# Designing an antibody against UPF0235 protein KN64_06720

A loop methionine, flanked by proline and alanine, is the most distinctive residue of this site on UPF0235 protein KN64_06720 from Sulfurovaceae. The binder is an antibody Fv, numbered sequentially along each chain. All structures and binding changes here are computed predictions, not laboratory observations.

Target: MFYSIEQENVTIFIKTQPMASKNEWCGCYGASAIKVRVSAPAVEGSANKELIVFIAKSFKVPKSSVMIESGKSSKLKKVTFPLSEKFQAFVKEMNNGECV

Starting antibody: VH: DVQLQESGPSLVKPSQTLSLTCSVTGDSISSRFWSWIRKFPGNRLEYMGYVFSDGSAYYNPSLKSRISITRDTSKNQYYLDLNSVTTEDTATYYCANGDGAYWGQGTLVTVSA VL: DIVLTQSPATLSVTPGNSVSLSCRASQSVYENLHWYQQKSHESPRLLIKYATERLSGIPSRFSGSGSGTDFTLSINSVETEDFGMYFCQQVSYSPVTFGGGTKLEIK

Computed backbone of the complex, before any changes:
């Protein structure tokens, strides 16, 4: 499971891949994370900024509400943002967040 | 179809500024990030830096304050300026999109007195 | 900086035979490694992205494998158009770095 929800707040575990042609959600990375390609240089400030924008756009949440809680200098990140209908639909399409 | 083409001088004197232009067709330069890469004699490749979709730029620390990468979205062009060149800056210079799928033809720049 | 060590430096092969090119990173780059081909007087051509993903239009005889620090580009049944330089590139960390290359040449 790559996410959890507590009190209408989403926690998601993300493996990032920089230098991509476009931002895109990829499948599971291992048992407990989701892989995301970001269209940004392999510079942690640039990649993190692009990731925050992509999450906000994907799930229709305010950019300022998307927080990288850990892993700012790592490819494996813990990120939080408010629960949204777009996120619930996304998870449903992604095998209810289960990684096999 | 995305195409990139480098233009600029082929010969630059030591201590001068090397200035190159990359002209992009088939895509807007504001929709992607774009890079400059160079290949030295002896087949060594070096990423020089990038310009990102918001206009910010990131540079290889080995080039520090000598390098500037800028863009003009109205002309769909981006630029390399490399200050205070030496003979060690002799290389083939490429522009490329950030993921490396599209490259210009390359331009050989010789730094010589 | 992440150092990518490619071996061998030169690989001589008879067309029709298969070869493997090695790229080793000085620390883990996860799967964030690309392979390029560069022929004389041409620009680099991206063959494989993210260790294993062949780009559209790249012949199926090219394949990539590995993760972490140890990566391989395999070419099954080398053809005459395959001769040239091959570079690996890591994209996990800045500065982005390239390997020193492997020259694939006719035996």
């Amino acid at each position: 499971m790559f996410y959890s929800i507590e009190q209408e707040n989403v926690t998601i575990f993300i493996k990032t891949q920089p230098m991509a042609s476009k931002n895109e959600w990829c499948g599971c990375y291992g048992a407990s994370a989701i892989k995301v390609r970001v269209s940004a240089p392999a510079v942690e400030g640039s990649a993190n900024k692009e990731l925050i924008v992509f999450i906000a756009k994907s799930f229709k949440v305010p950019k300022s509400s998307v927080m990288i809680e850990s892993g700012k200098s790592s490819k494996l990140k813990k990120v939080t943002f408010p629960l949204s209908e777009k996120f619930q639909a996304f998870v449903k399409e992604m095998n209810n967040g289960e990684c096999v | 179809d995305v195409q990139l083409q480098e233009s600029g001088p082929s010969l630059v004197k030591p201590s001068q500024t090397l200035s190159l232009t990359c002209s992009v067709t088939g895509d807007s330069i504001s929709s992607r990030f774009w890079s400059w890469i160079r290949k030295f004699p002896g087949n060594r490749l070096e990423y020089m830096g990038y310009v990102f979709s918001d206009g910010s730029a990131y540079y290889n620390p080995s080039l520090k304050s000598r390098i500037s990468i800028t863009r003009d979205t109205s002309k769909n062009q981006y630029y390399l300026d490399l200050n205070s060149v030496t003979t060690e800056d002799t290389a083939t210079y490429y522009c490329a999109n950030g993921d490396g799928a599209y490259w210009g033809q390359g331009t050989l720049v010789t730094v010589s007195a | 900086d992440i150092v990518l060590t490619q071996s061998p430096a030169t690989l001589s092969v008879t067309p029709g035979n298969s070869v493997s090119l090695s790229c080793r990173a000085s620390q883990s780059v996860y799967e964030n490694l690309h392979w390029y081909q560069q022929k004389s007087h041409e620009s680099p051509r991206l063959l494989i992205k993210y260790a294993t993903e062949r780009l559209s239009g790249i012949p199926s005889r090219f394949s990539g494998s590995g993760s972490g620090t140890d990566f391989t580009l395999s070419i099954n049944s080398v053809e005459t158009e395959d001769f040239g330089m091959y570079f690996c590139q890591q994209v996990s960390y800045s500065p982005v770095t390239f390997g020193g290359g492997t020259k694939l040449e006719i035996k």

Each round mutates the reference, meaning the best design so far, and is compared with it.

## Round 1

What does light-chain N32V do in CDR-L1?

Result: Predicted affinity decreases. Asn32 hydrogen-bonds to target Gln17, which valine's side chain cannot do. The variant has no reliable pose, but the site probably suits a polar group.

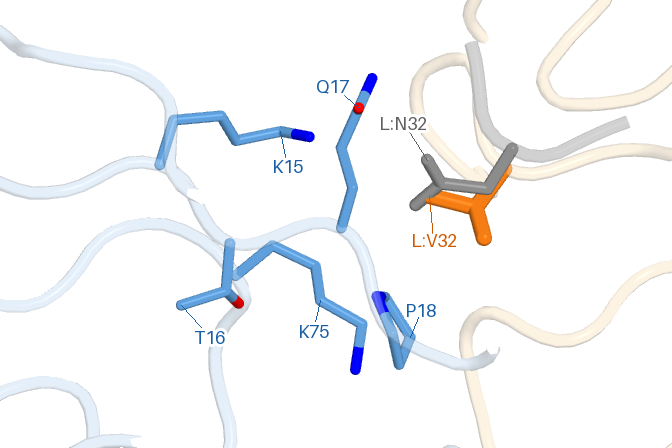
Light-chain N32V near target Lys15 and Gln17, with the old side chain gray, the new one orange and target residues blue. These views use one predicted model apiece and draw its polar contacts as dashes; the discussion ignores those that don't recur across predictions.

## Round 2

How does heavy-chain D54K fare in CDR-H2?

Result: It comes out behind in the prediction. Asp54 forms a salt bridge with Lys49 on a target helix. Lysine makes no lasting contact, plausibly because the like charges repel.

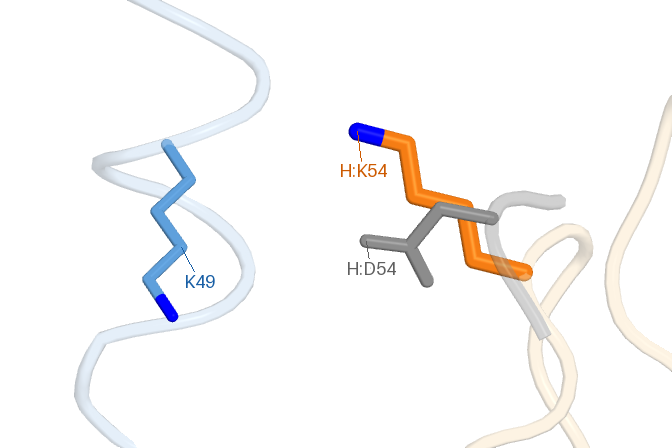
Heavy-chain D54K with target Lys49.

## Round 3

What follows from light-chain S92L in CDR-L3?

Result: Predicted affinity decreases. The backbone of Ser92 hydrogen-bonds to target Lys75; leucine instead packs against Pro18 and Lys75. Other contacts disappear, including a hydrogen bond from light-chain Ser94 to target Ala42, suggesting that the extra bulk unsettles the loop.

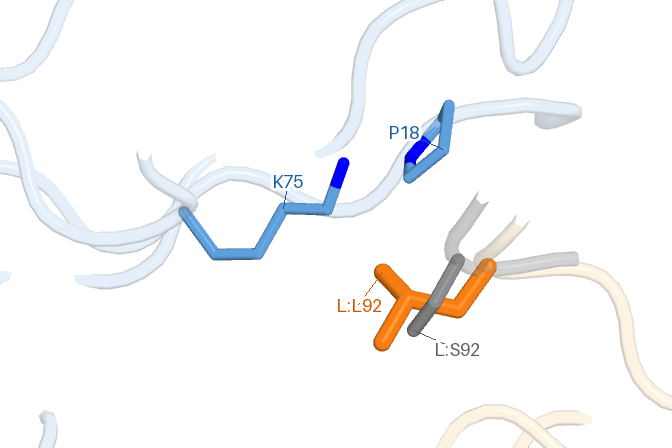
Light-chain S92L with target Pro18 and Lys75.

## Round 4

How does heavy-chain F33Y in CDR-H1 combine with light-chain V91T and S92L in CDR-L3?

Result: The variant comes out far behind in the prediction. In the reference, heavy-chain Phe33 and light-chain Val91 both pack on target Met19, and these mutations add polar groups there. S92L is unfavorable alone, but without a dependable pose the loss cannot be divided among them.

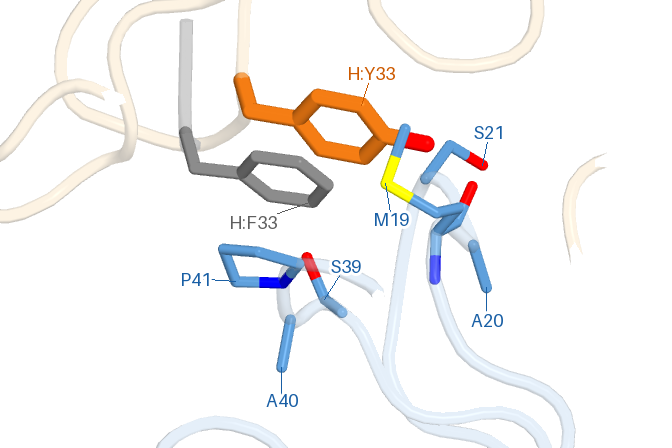
Heavy-chain F33Y with target Met19, Ala20, Ser39 and Ala40.

## Round 5

What does light-chain E53M change in CDR-L2?

Result: Predicted affinity falls. Glu53 forms a salt bridge with target Arg37, whereas methionine only packs against it. Contacts shift elsewhere too, but the lost charge pairing is the likely cost.

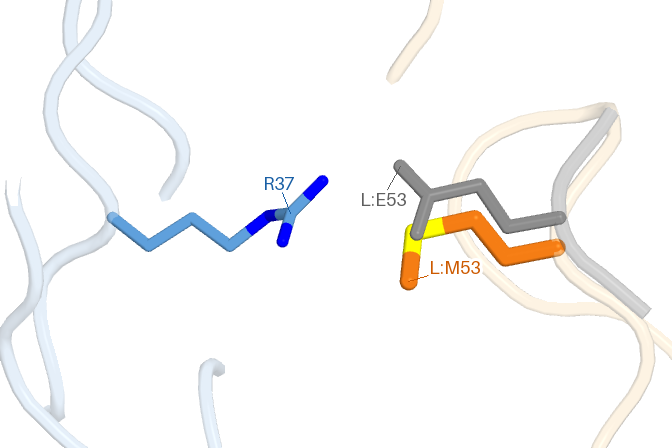
Light-chain E53M with target Arg37.

## Round 6

What happens with heavy-chain Y58D in CDR-H2?

Result: The reference stays ahead in the prediction. Tyr58 lies against target Pro41 and Val43, while aspartate reaches only Val43. Light-chain Ser94 also loses a hydrogen bond to target Ala42. A short, charged side chain seems poorly matched to this nonpolar patch.

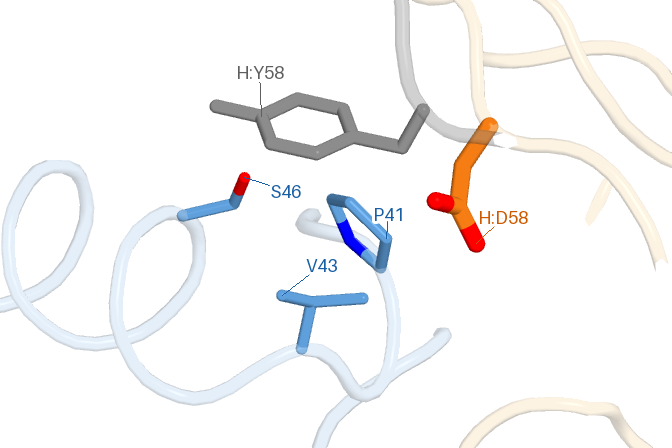
Heavy-chain Y58D with target Pro41 and Val43.

## Round 7

How does light-chain Y50F fare in CDR-L2?

Result: Predicted affinity decreases. Tyr50 packs on target Gln17 and Arg37 and hydrogen-bonds to the Pro18 backbone. The variant cannot be placed confidently, but phenylalanine lacks only the hydroxyl, so that group probably matters.

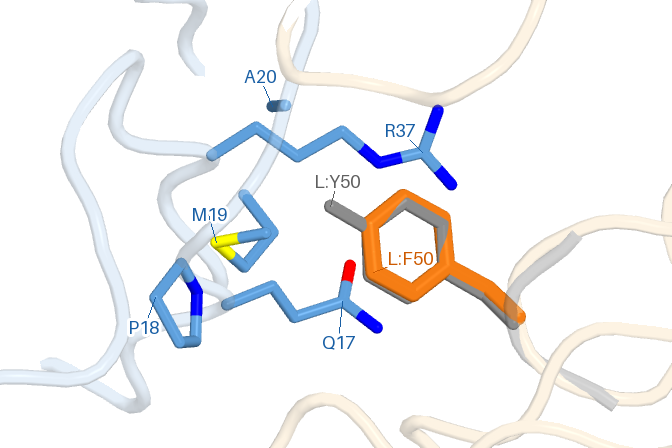
Light-chain Y50F with target Gln17, Pro18 and Arg37.

## Round 8

What comes of heavy-chain D54S and D99G with light-chain S92L?

Result: Predicted affinity decreases sharply. Serine removes the charge that pairs with target Lys49, and glycine removes a CDR-H3 side chain resting on target Ala20 and Ser21. With S92L also present and no trustworthy pose, no single cause emerges.

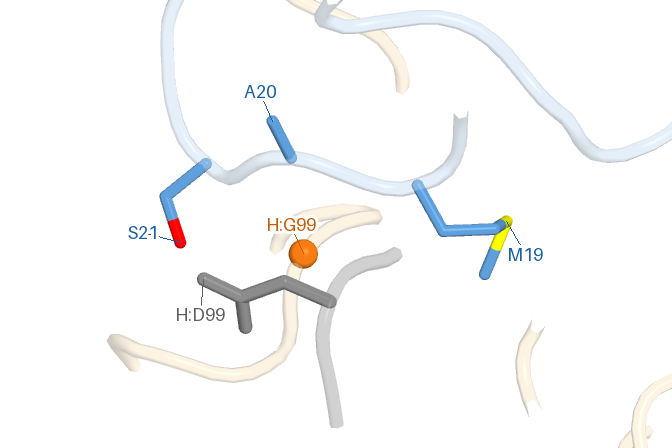
Heavy-chain D99G with target Met19, Ala20 and Ser21.

## Round 9

How do heavy-chain Y58V, G98D and D99M act together?

Result: They come out far behind in the prediction. Valine replaces the ring covering target Pro41 and Val43. In CDR-H3, aspartate adds charge where Gly98 grazes target Met19, and methionine replaces the acid beside target Ser21. Any could contribute; the pose is too uncertain to tell.

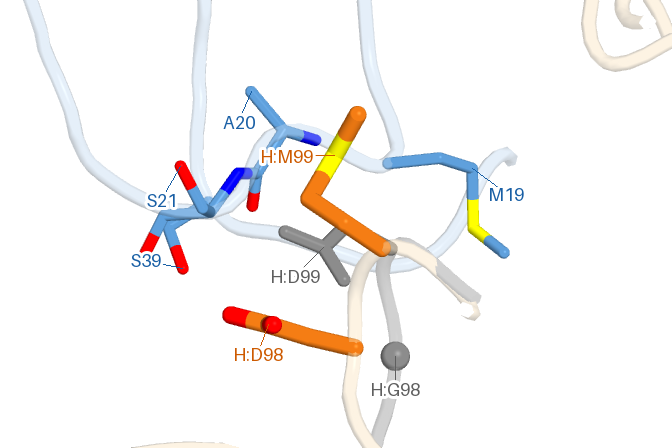
Heavy-chain G98D and D99M, laid onto the reference pose, with target Met19, Ala20 and Ser21.

## Round 10

What is the effect of heavy-chain D99N with light-chain N32D and S94G?

Result: Predicted affinity increases, and all three mutations enter the reference. Light-chain Asp32 keeps the hydrogen bond to target Gln17 and takes over the Lys15 salt bridge from light-chain Glu31, which now bonds to target Tyr29. Light-chain Gly94 retains the backbone-to-backbone bond with target Ala42, though serine's additional bond is gone.

Heavy-chain Asn99 touches target Ser21 but no longer Ala20. Elsewhere, heavy-chain Arg32 bonds to the target's Ser21 backbone, and light-chain Tyr93 packs on target Lys75. The new charge pairing may help, but no mutation is tested alone.

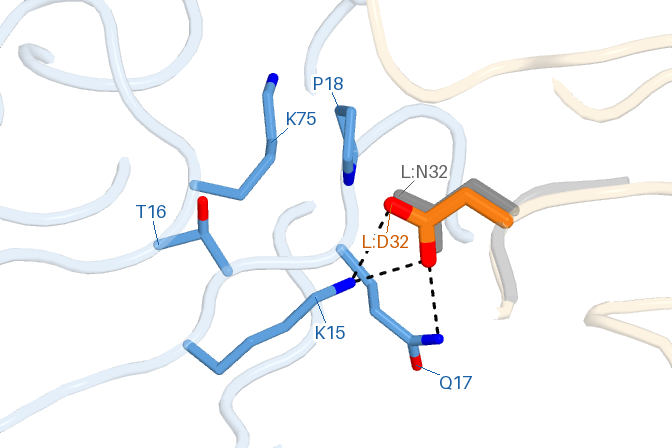
Light-chain N32D with target Lys15 and Gln17.

## Round 11

What does light-chain Y50T do in CDR-L2?

Result: Predicted affinity drops steeply. Tyr50 now hydrogen-bonds to the backbone of target Pro18 and Ala20. Threonine touches and bonds to target Gln17 but reaches neither that backbone nor Arg37. Light-chain Asp32 loses its Gln17 bond, and new salt bridges from light-chain Glu31 do not compensate. Together with round 7, this suggests that both ring and hydroxyl count.

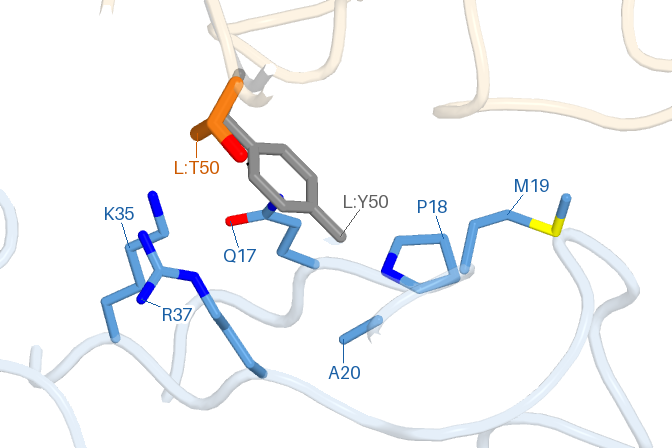
Light-chain Y50T with target Gln17, Pro18, Ala20 and Arg37.

## Round 12

How does heavy-chain Y50E combine with light-chain E31D and E53W?

Result: The combination comes out far behind in the prediction. It swaps a ring on target Pro41 for a charge, shortens the acid bonded to target Tyr29, and removes the acid paired with target Arg37. No reliable pose emerges to separate these effects.

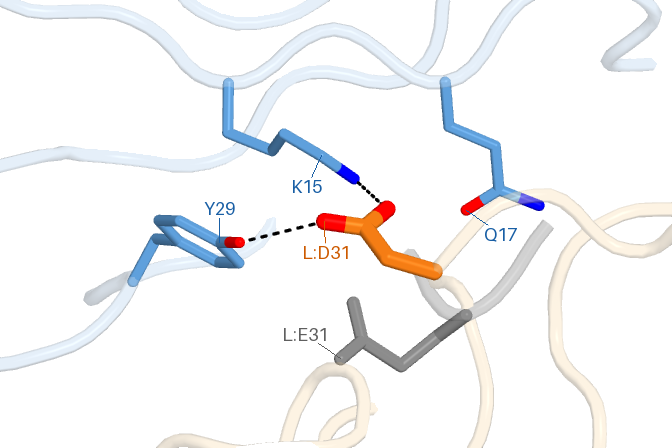
Light-chain E31D with target Lys15, Gln17 and Tyr29.

## Round 13

What happens with heavy-chain F52M in CDR-H2?

Result: It comes out ahead in the prediction and joins the reference. Both side chains pack on target Pro41, and heavy-chain Arg32 loses its bond to target Ser21. Flexible methionine may fit better, but the contacts do not explain the gain.

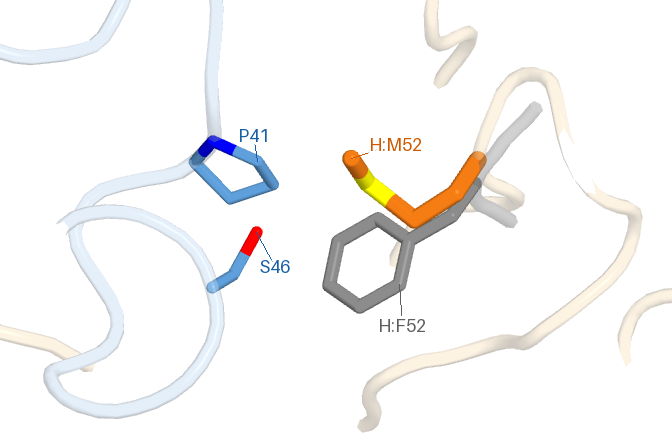
Heavy-chain F52M with target Pro41 and Ser46.

## Round 14

What does light-chain P95T change in CDR-L3?

Result: Predicted affinity decreases. Pro95 has no stable target contact, and threonine only brushes target Val43, while light-chain Tyr30 loses contact with target Leu76. That small new contact apparently does not offset the changes around it.

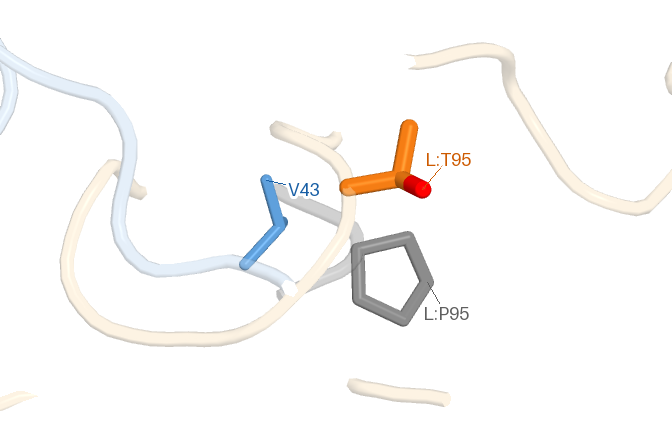
Light-chain P95T with target Val43.

## Round 15

How does heavy-chain F33Y fare with light-chain P95T and V96A?

Result: Predicted affinity increases, and all three are carried forward. Heavy-chain Tyr33 preserves the packing on target Met19, Ser39, Ala40 and Pro41 and adds a hydrogen bond to the Ala20 backbone. Light-chain Thr95 packs on target Val43, while the smaller Ala96 mostly withdraws from Met19.

Heavy-chain Met52 also reaches target Ala40, and target Glu44 gains packing from heavy-chain Tyr58 and a salt bridge with heavy-chain framework Lys64. F33Y and P95T both appear in earlier losing variants, so context seems important, and the credit belongs to the combination.

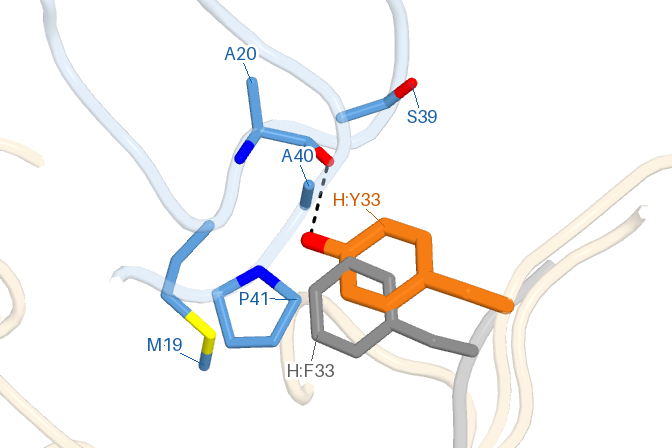
Heavy-chain F33Y with target Met19, Ala20, Ser39, Ala40 and Pro41.

## Round 16

What follows from heavy-chain Y50M in CDR-H2?

Result: It comes out far behind in the prediction. Tyr50 packs on target Met19 and Pro41, but methionine keeps only Pro41. Heavy-chain Met52 and Tyr58 lose contacts too, although heavy-chain Arg32 regains its bond to target Ser21. The ring may brace its neighbors as well as cover Met19.

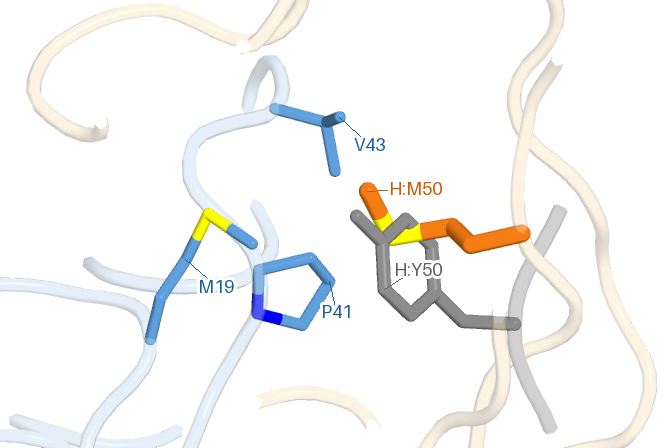
Heavy-chain Y50M with target Met19, Pro41 and Val43.

## What this target wants

The best design comes from round 15, with a confidently modelled interface and predicted affinity far above the start. It carries heavy-chain F33Y, F52M and D99N, and light-chain N32D, S94G, P95T and V96A.

Final antibody: VH: DVQLQESGPSLVKPSQTLSLTCSVTGDSISSRYWSWIRKFPGNRLEYMGYVMSDGSAYYNPSLKSRISITRDTSKNQYYLDLNSVTTEDTATYYCANGNGAYWGQGTLVTVSA VL: DIVLTQSPATLSVTPGNSVSLSCRASQSVYEDLHWYQQKSHESPRLLIKYATERLSGIPSRFSGSGSGTDFTLSINSVETEDFGMYFCQQVSYGTATFGGGTKLEIK

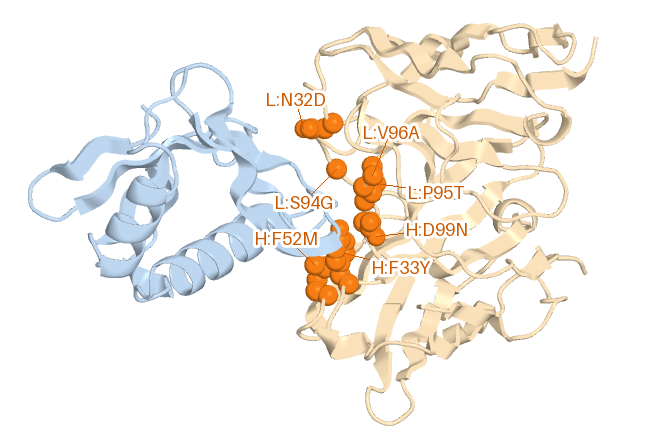
The final complex, with the target pale blue, the binder pale orange and side chains that differ from the start as orange spheres.

The predictions favor broad packing over target Met19 and the Ser39–Val43 loop, from tyrosines at heavy-chain 33, 50 and 58, methionine at heavy-chain 52 and valine at light-chain 91. They also favor hydrogen bonds to the target's loop backbone, supplied by heavy-chain Tyr33, light-chain Tyr50 and the backbone of light-chain Gly94.

Around this core, the favored design sets acids against the target's positive charges: heavy-chain Asp54 with Lys49, light-chain Glu53 with Arg37, and light-chain Asp32 with Lys15. Heavy-chain Lys64 complements target Glu44.

The predictions argue against removing those acids, replacing the tyrosine at position 50 of either chain, or introducing aspartate at heavy-chain 58 or leucine at light-chain 92. They support light-chain Thr95 only in combination, here with light-chain Ala96 and heavy-chain Tyr33.